# Designing a minibinder against RNA polymerase subunit sigma-24

The target is bacterial RNA polymerase subunit sigma-24.

Target sequence: MAISQGLPLENDGDAEVVAQVLAGDTAAYAILVGRYRAQFARFATRMLGNREDAEEALQDAFLRAYRSLAKCDDPARFGSWLFRILANRCRTAGARRGRREKTFIRDDVALLDASEEHPEDRSAWREEIQRALLMLEEDQREAFLLKHVEELGYDEMAELTGVGVSALKMRVKRACERLRALLQEVQR

Starting binder: METIQERARREVRELARDVLEARLGGDVDAALRDPEFADGLVDVMELARILIYALIDDDNDDDDYHRRVSELVRRVVRDGLEDAVDEYRRR

This is the structural model for those sequences.
């Protein structure tokens, strides 16, 4: 039975670890990495659809957070602060992928997609869900994941994204409608 | 026809079976402390949540609805773990 449940993007003790790192115990940063890596890798993979790009964005986010650690105004909220950095890196990575796809000819892109995106997997539902997520507009995908997977409130989402609550609610609604159409068609 | 709950329960059982057989001798608490198993379990929980929110047409966006979804996901995971333990103990 699940016993321990923290706040969605926070862990107890983060403020103490941040203070340790700022005081010169730089090895303590690995504690923060260990607390957030798995959750944030899942988010990045769902946003980007590619494990390698997700790991790159995540690694970059951890590096940027480390270099800017003194600028984290509320160390007790380190997780949310780091997540904002990661979300920005995912948006940048998505934009860069879009530009590359426009540059390459269509036949090369189709060949790459066919040969590398369907590894053997015990659970096809995971692949179905990921494919459906990638069919969403990026802003709808992000809002859906923030609301229903990361379990953020709309006020927190607005703070993270800079988007108004009414617009975020509409993005989540549209994402659900689109996912329903996509997943019912495939799920049989 | 397999429901979302049945599918998630099966995925948890299969994940737990591999860990229990390979290293942990049926010790569920030890399995939950294994980082790879714990991460896989959370991944299945998140996939189930995505499907529930996408496929269940509920206009209600209040805290009670979200609490019910979270409770359902946790229950399915618990049931899948228990399936794996029961299967292991029958060996």
């Amino acid at each position: 039975m699940a016993i321990s449940q923290g706040l969605p993007l926070e862990n107890d003790g983060d403020a103490e670890v941040v203070a340790q790192v700022l005081a010169g115990d730089t090895a303590a940063y690995a504690i923060l990495v260990g607390r957030y890596r798995a959750q944030f890798a899942r988010f990045a993979t769902r946003m980007l659809g590619n494990r390698e790009d997700a790991e790159e964005a995540l690694q970059d986010a951890f590096l940027r957070a480390y270099r800017s650690l003194a600028k984290c105004d509320d160390p007790a909220r380190f997780g949310s602060w780091l997540f904002r950095i990661l979300a920005n890196r995912c948006r940048t990575a998505g934009a860069r992928r879009g530009r590359r796809e426009k540059t390459f000819i269509r036949d090369d892109v189709a060949l790459l997609d066919a040969s590398e995106e369907h590894p053997e997997d015990r659970s096809a539902w995971r692949e179905e869900i990921q494919r459906a997520l990638l069919m969403l507009e990026e802003d709808q995908r992000e809002a859906f994941l923030l609301k229903h997977v990361e379990e953020l409130g709309y006020d927190e989402m607005a703070e993270l994204t800079g988007v108004g609550v009414s617009a975020l609610k509409m993005r989540v609604k549209r994402a659900c409608e689109r996912l329903r159409a996509l997943l019912q068609e495939v799920q049989r | 026809m397999e429901t979302i709950q049945e599918r998630a329960r099966r995925e948890v059982r299969e994940l737990a079976r591999d860990v229990l057989e390979a290293r942990l001798g049926g010790d569920v608490d030890a399995a939950l402390r294994d980082p790879e198993f714990a991460d896989g379990l959370v991944d299945v929980m998140e996939l189930a949540r995505i499907l529930i929110y996408a496929l269940i047409d509920d206009d209600n966006d209040d805290d009670d609805y979200h609490r019910r979804v979270s409770e359902l996901v946790r229950r399915v995971v618990r049931d899948g773990l228990e399936d794996a333990v029961d299967e292991y103990r029958r060996r």

All structures and binding effects described here come from computation, not measurement.

## Helix 1 and the hydrophobic patch

We begin with the starting binder as template and change glutamate 11 to asparagine. Glu11, on helix 1, packs against the target's Trp125. Relative to the template, the predicted interaction is weaker. Asn11 keeps the packing and adds a hydrogen bond to the tryptophan, but binder Ser70 loses its hydrogen bond to target Glu151. The local gain may not cover that distant loss.

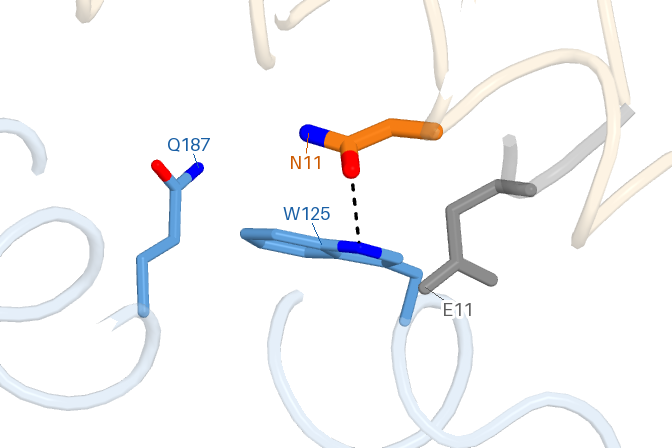
Glutamate 11 to asparagine near target Trp125 and Gln187, with the old binder laid onto the new pose, the old side chain gray, the new one orange and target residues blue. These views use one predicted model apiece and draw its polar contacts as dashes; a bond that most other predictions lack is treated as absent in the text.

Further along helix 1, we change glutamate 14 to glutamine and aspartate 18 to serine. Glu14 has no stable partner, while Asp18 forms a salt bridge with target Arg122. On this prediction, the pair would make binding no different. Neither new residue holds a contact, so the bridge appears dispensable. The template stays.

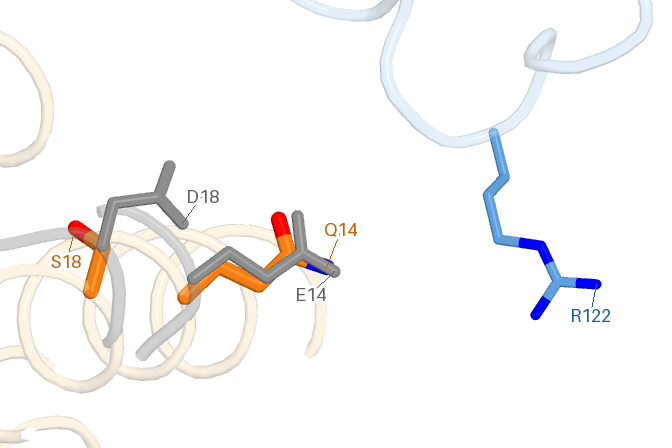
Glutamate 14 to glutamine and aspartate 18 to serine, with target Arg122.

On helix 3, we change isoleucine 50 to valine. Ile50 sits against a hydrophobic patch formed by the target's Ile129, Phe144 and Val149. Variant and template come out equivalent in predicted binding. One carbon shorter, valine no longer reaches Val149 but keeps the other two partners, which is probably enough. We stay with isoleucine.

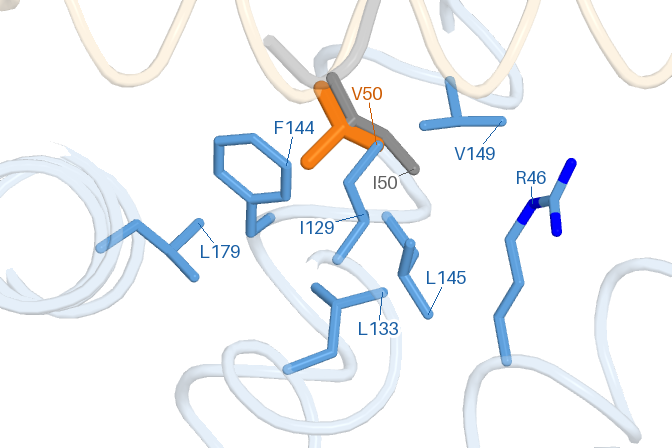
Isoleucine 50 to valine among target residues including Ile129, Phe144 and Val149.

Back on helix 1, we change valine 12, which has no regular contact with the target, to alanine. Predicted binding improves, and this variant becomes the template. Ala12 has no partner either, but binder Met45 and Leu55 now pack on target Ile3 and Gln187, respectively, while binder Arg49 stops packing on target His148. The effect looks indirect: alanine is small and favors helices, so it may let the binder settle differently.

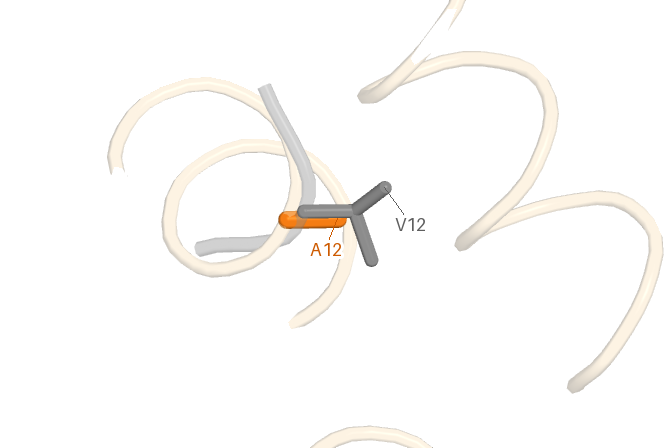
Valine 12 to alanine, with no target residue close enough to draw.

The next variant changes glutamate 46 to aspartate and isoleucine 50 to tyrosine. Ile50 occupies the hydrophobic patch, and Glu46, a turn away, packs on target Val149 and makes salt bridges with target Arg42 and Arg46. Against the template, the modelled interaction is far weaker. No reliable pose emerges, so we cannot read new contacts. A shortened acid and a bulky ring could each be at fault.

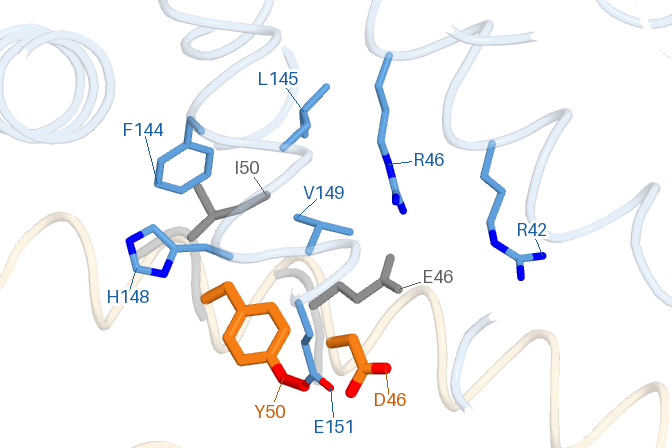
Glutamate 46 to aspartate and isoleucine 50 to tyrosine, with target residues including Arg42, Arg46, Phe144 and Val149.

On helix 1, we change isoleucine 4 to leucine and glutamate 11 to leucine. Ile4 only grazes target Gln187, and Glu11 lies against target Trp125. The prediction is that binding would be much weaker. Leu4 finds no partner, and although Leu11 packs on the tryptophan, the binder shifts. Its Leu15 gains Trp125 while its Arg7 and Leu47 lose it, and its Asp39 loses the salt bridge to target Arg42. Extra hydrophobic surface may be favoring a poorer placement, though we cannot separate the two changes.

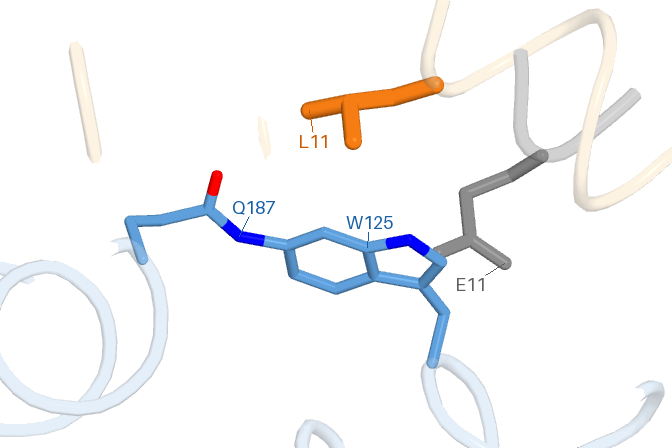
Glutamate 11 to leucine near target Trp125 and Gln187, with the old binder laid onto the new pose.

Now we pair isoleucine 50 to tyrosine with histidine 66 to aspartate. Ile50 is in its usual patch, and His66, on helix 4, brushes target Lys147 and His148. Compared with the template, predicted binding is far weaker. Asp66 has no stable contact. Tyr50 packs on target Ile129, Leu133, Phe144 and Leu179 and hydrogen-bonds to the Ile129 backbone, but the pose moves, and binder Arg7, Glu11 and Leu47 all come off target Trp125. Since both tyrosine variants fare badly, the ring is probably too large for this site, although it is never tested alone.

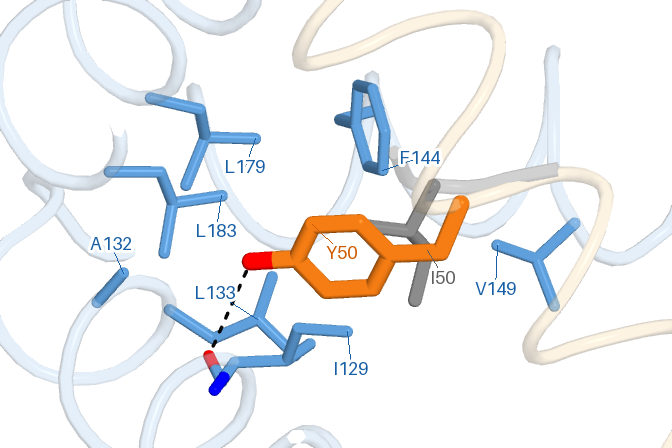
Isoleucine 50 to tyrosine among target residues including Ile129, Leu133, Phe144 and Leu179.

## Along helix 3 and into the loop

Early in helix 3, we change valine 42, which packs on the target's Arg42, to threonine. Computed binding holds. Threonine has nearly the same shape and keeps the contact, so the site seems to tolerate a hydroxyl. The template is unchanged.

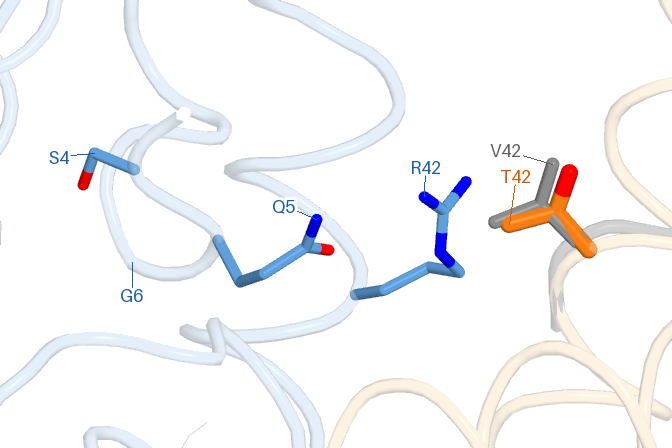
Valine 42 to threonine beside target Arg42, Ser4, Gln5 and Gly6.

Further along, we change arginine 49 to methionine and alanine 54 to isoleucine. Arg49 makes a salt bridge with target Glu151 and a hydrogen bond to the backbone of target His148. Ala54 packs on target Leu179, and its backbone hydrogen-bonds to target Arg180. Relative to the template, the pair weakens the predicted interaction. Met49 still lies against Glu151 but supplies neither polar contact. Ile54 adds packing on Arg180, yet binder Tyr53 loses target Phe144 and binder Leu55 loses target Arg180 and Leu183. Lost charge, crowding or both could be responsible.

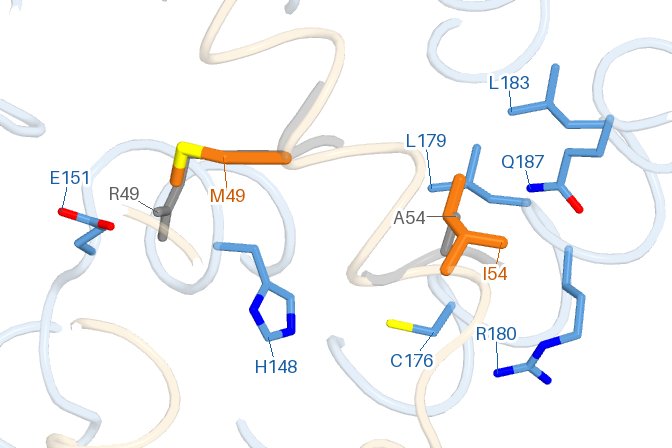
Arginine 49 to methionine and alanine 54 to isoleucine, with target residues including His148, Glu151, Leu179 and Arg180.

We then combine valine 42 to threonine with isoleucine 56 to arginine. Val42 rests on target Arg42, and Ile56, in the loop after helix 3, makes only glancing contact with target Arg180. On this prediction, binding would be stronger, and both changes enter the template. Thr42 packs as before, and the backbone of Arg56 hydrogen-bonds to Arg180. Because threonine alone was neutral, the gain points to Arg56. It may help position the loop, since its side chain shows no partner.

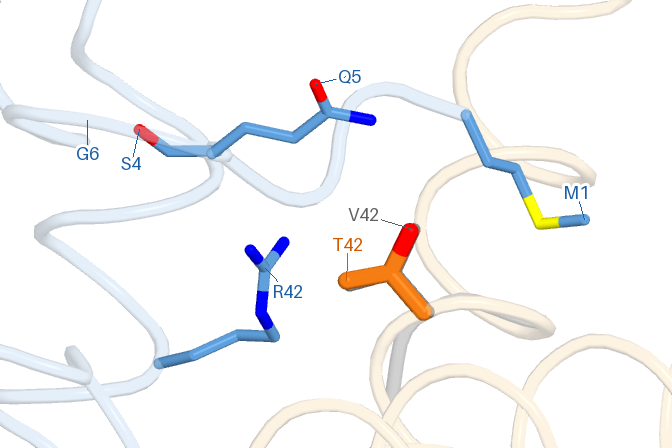
Valine 42 to threonine, with target Arg42, Met1, Ser4, Gln5 and Gly6.

Next we change arginine 49 to methionine and arginine 56 to phenylalanine. Arg49 engages target His148 and Glu151, and Arg56 has its backbone bond to target Arg180. Set against the template, the variant is predicted to be weaker. Met49 again keeps only its packing on Glu151, and Phe56 has no lasting contact, although the backbone of binder Ala54 picks up Arg180. Both Met49 variants lose ground, which suggests that the arginine's polar contacts matter, but each carries a second change.

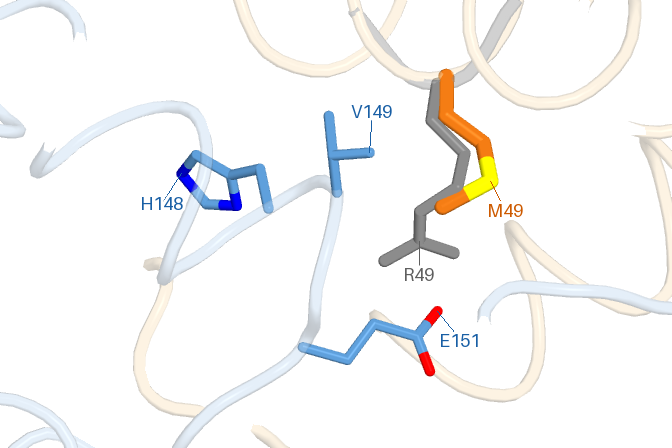
Arginine 49 to methionine, with target His148, Val149 and Glu151.

Another variant changes valine 44 to isoleucine and aspartate 57 to glutamate. Val44 packs on target Trp125, and Asp57, in the loop, just reaches target Arg180. Modelled binding holds, so the template stays. Ile44 keeps the tryptophan contact and Glu57 finds no steady partner. Both changes preserve the chemistry, and the extra carbons apparently add little.

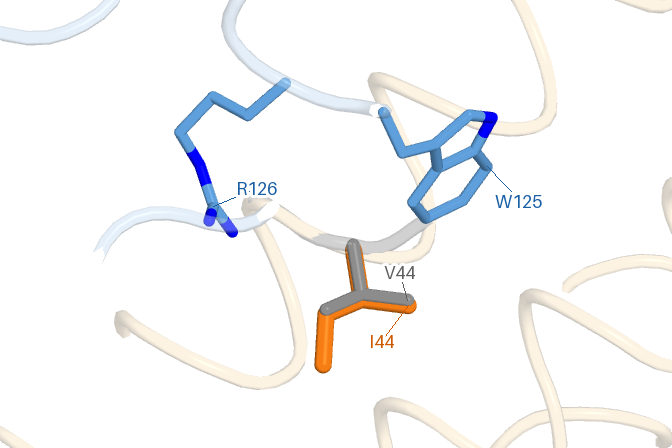
Valine 44 to isoleucine, with target Trp125 and Arg126.

On helix 3 again, we change leucine 41 to alanine and aspartate 43 to alanine. Leu41 has no consistent partner here, while Asp43 packs on target Arg42 and forms salt bridges with target Arg46 and Arg126. The computed interaction is weaker than the template's. Ala41 grazes target Ile3, and Ala43 only skims Arg42 and Arg46. Two salt bridges and a packing contact elsewhere also go. Removing an acid from an arginine cluster is the likelier cause, though this variant does not isolate it.

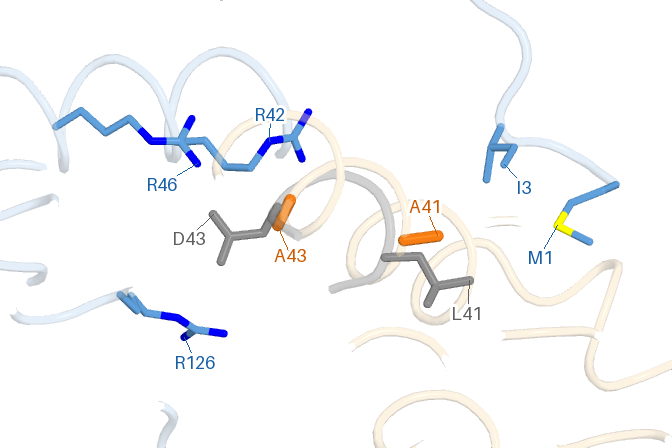
Leucine 41 to alanine and aspartate 43 to alanine, with target residues including Ile3, Arg42, Arg46 and Arg126.

## The flanking helices

On helix 1, we change glutamate 21, which has no stable target contact, to arginine. The prediction is that binding would be stronger, and this becomes the template. Arg21 has no partner either, but the pose shifts. Binder Arg7 and Glu11 leave target Trp125, and binder Asp18 leaves target Arg122. In exchange, binder Arg9 forms a salt bridge with target Glu151, binder Arg49 hydrogen-bonds to the target's Val149 backbone, and the backbone of binder Ala54 bonds to target Arg180. The contacts do not reveal how the charge reversal brings this about.

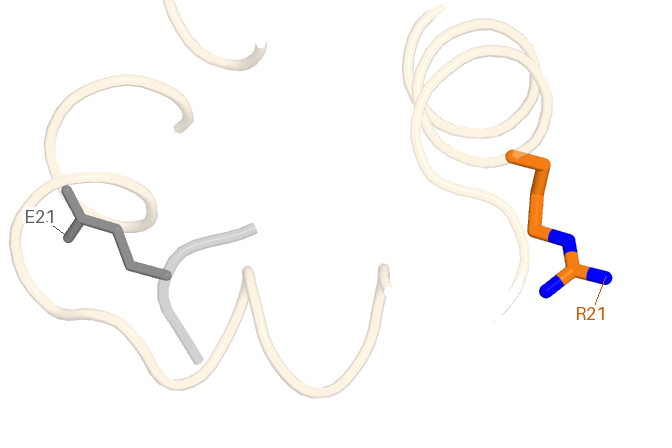
Glutamate 21 to arginine, with the old binder laid onto the new pose and no target residue close enough to draw.

On helix 4, we change aspartate 86, a salt-bridge partner of target Arg122, to tyrosine. Predicted binding is equivalent to the template's, so we keep the aspartate. Tyr86 has no steady contact, while binder Tyr65 gains packing on target Gln184. As with Asp18, a single bridge to Arg122 seems expendable.

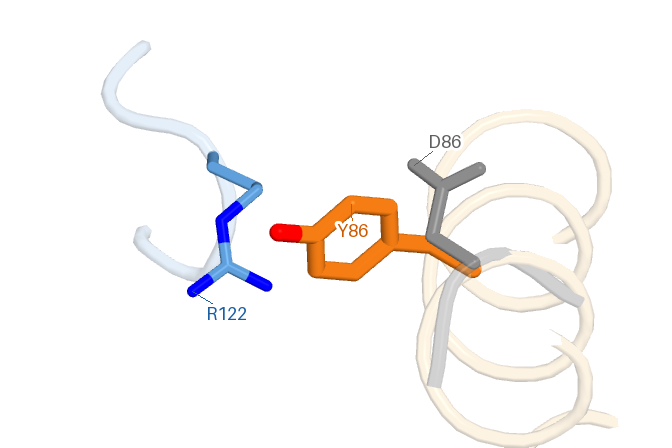
Aspartate 86 to tyrosine, with target Arg122.

## What the target wants

The best design carries valine 12 to alanine, glutamate 21 to arginine, valine 42 to threonine and isoleucine 56 to arginine. It is predicted to bind far better than the starting binder, with a confidently modelled interface.

Best design: METIQERARREARELARDVLRARLGGDVDAALRDPEFADGLTDVMELARILIYALRDDDNDDDDYHRRVSELVRRVVRDGLEDAVDEYRRR

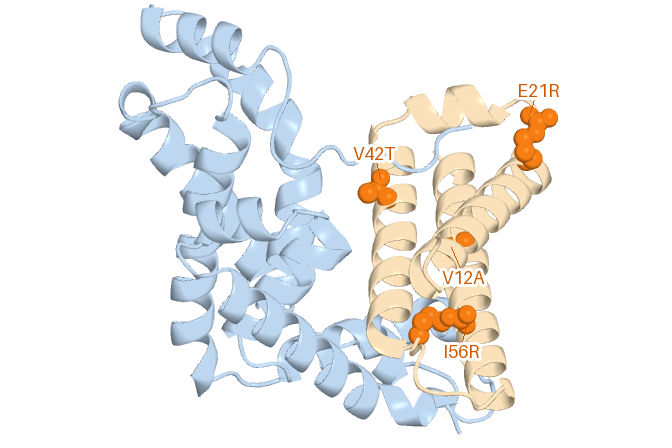
The whole final complex, with the target pale blue, the binder pale orange and side chains that differ from the start as orange spheres.

The predictions favor an interface built on helix 3. Acids at binder positions 39, 43 and 46 meet the target's Arg42, Arg46 and Arg126. Binder Leu47, Ile50, Leu51 and Tyr53 cover the surface around target Ile129, Phe144 and Val149, with isoleucine or valine suiting position 50. Arginine is favored at 49, facing target Glu151, and probably a small residue at 54, beside target Leu179 and Arg180. In the final pose, helix 4 covers target Trp125 with Leu72, Arg75 and Val76, and offers acids to target Arg122.

The predictions argue against tyrosine at 50 and against removing the charges at 43 and 49, though all three lessons come from paired changes. They also reward looking beyond the interface: Ala12, Arg21 and Arg56 each accompany a predicted gain without a steady side-chain contact with the target.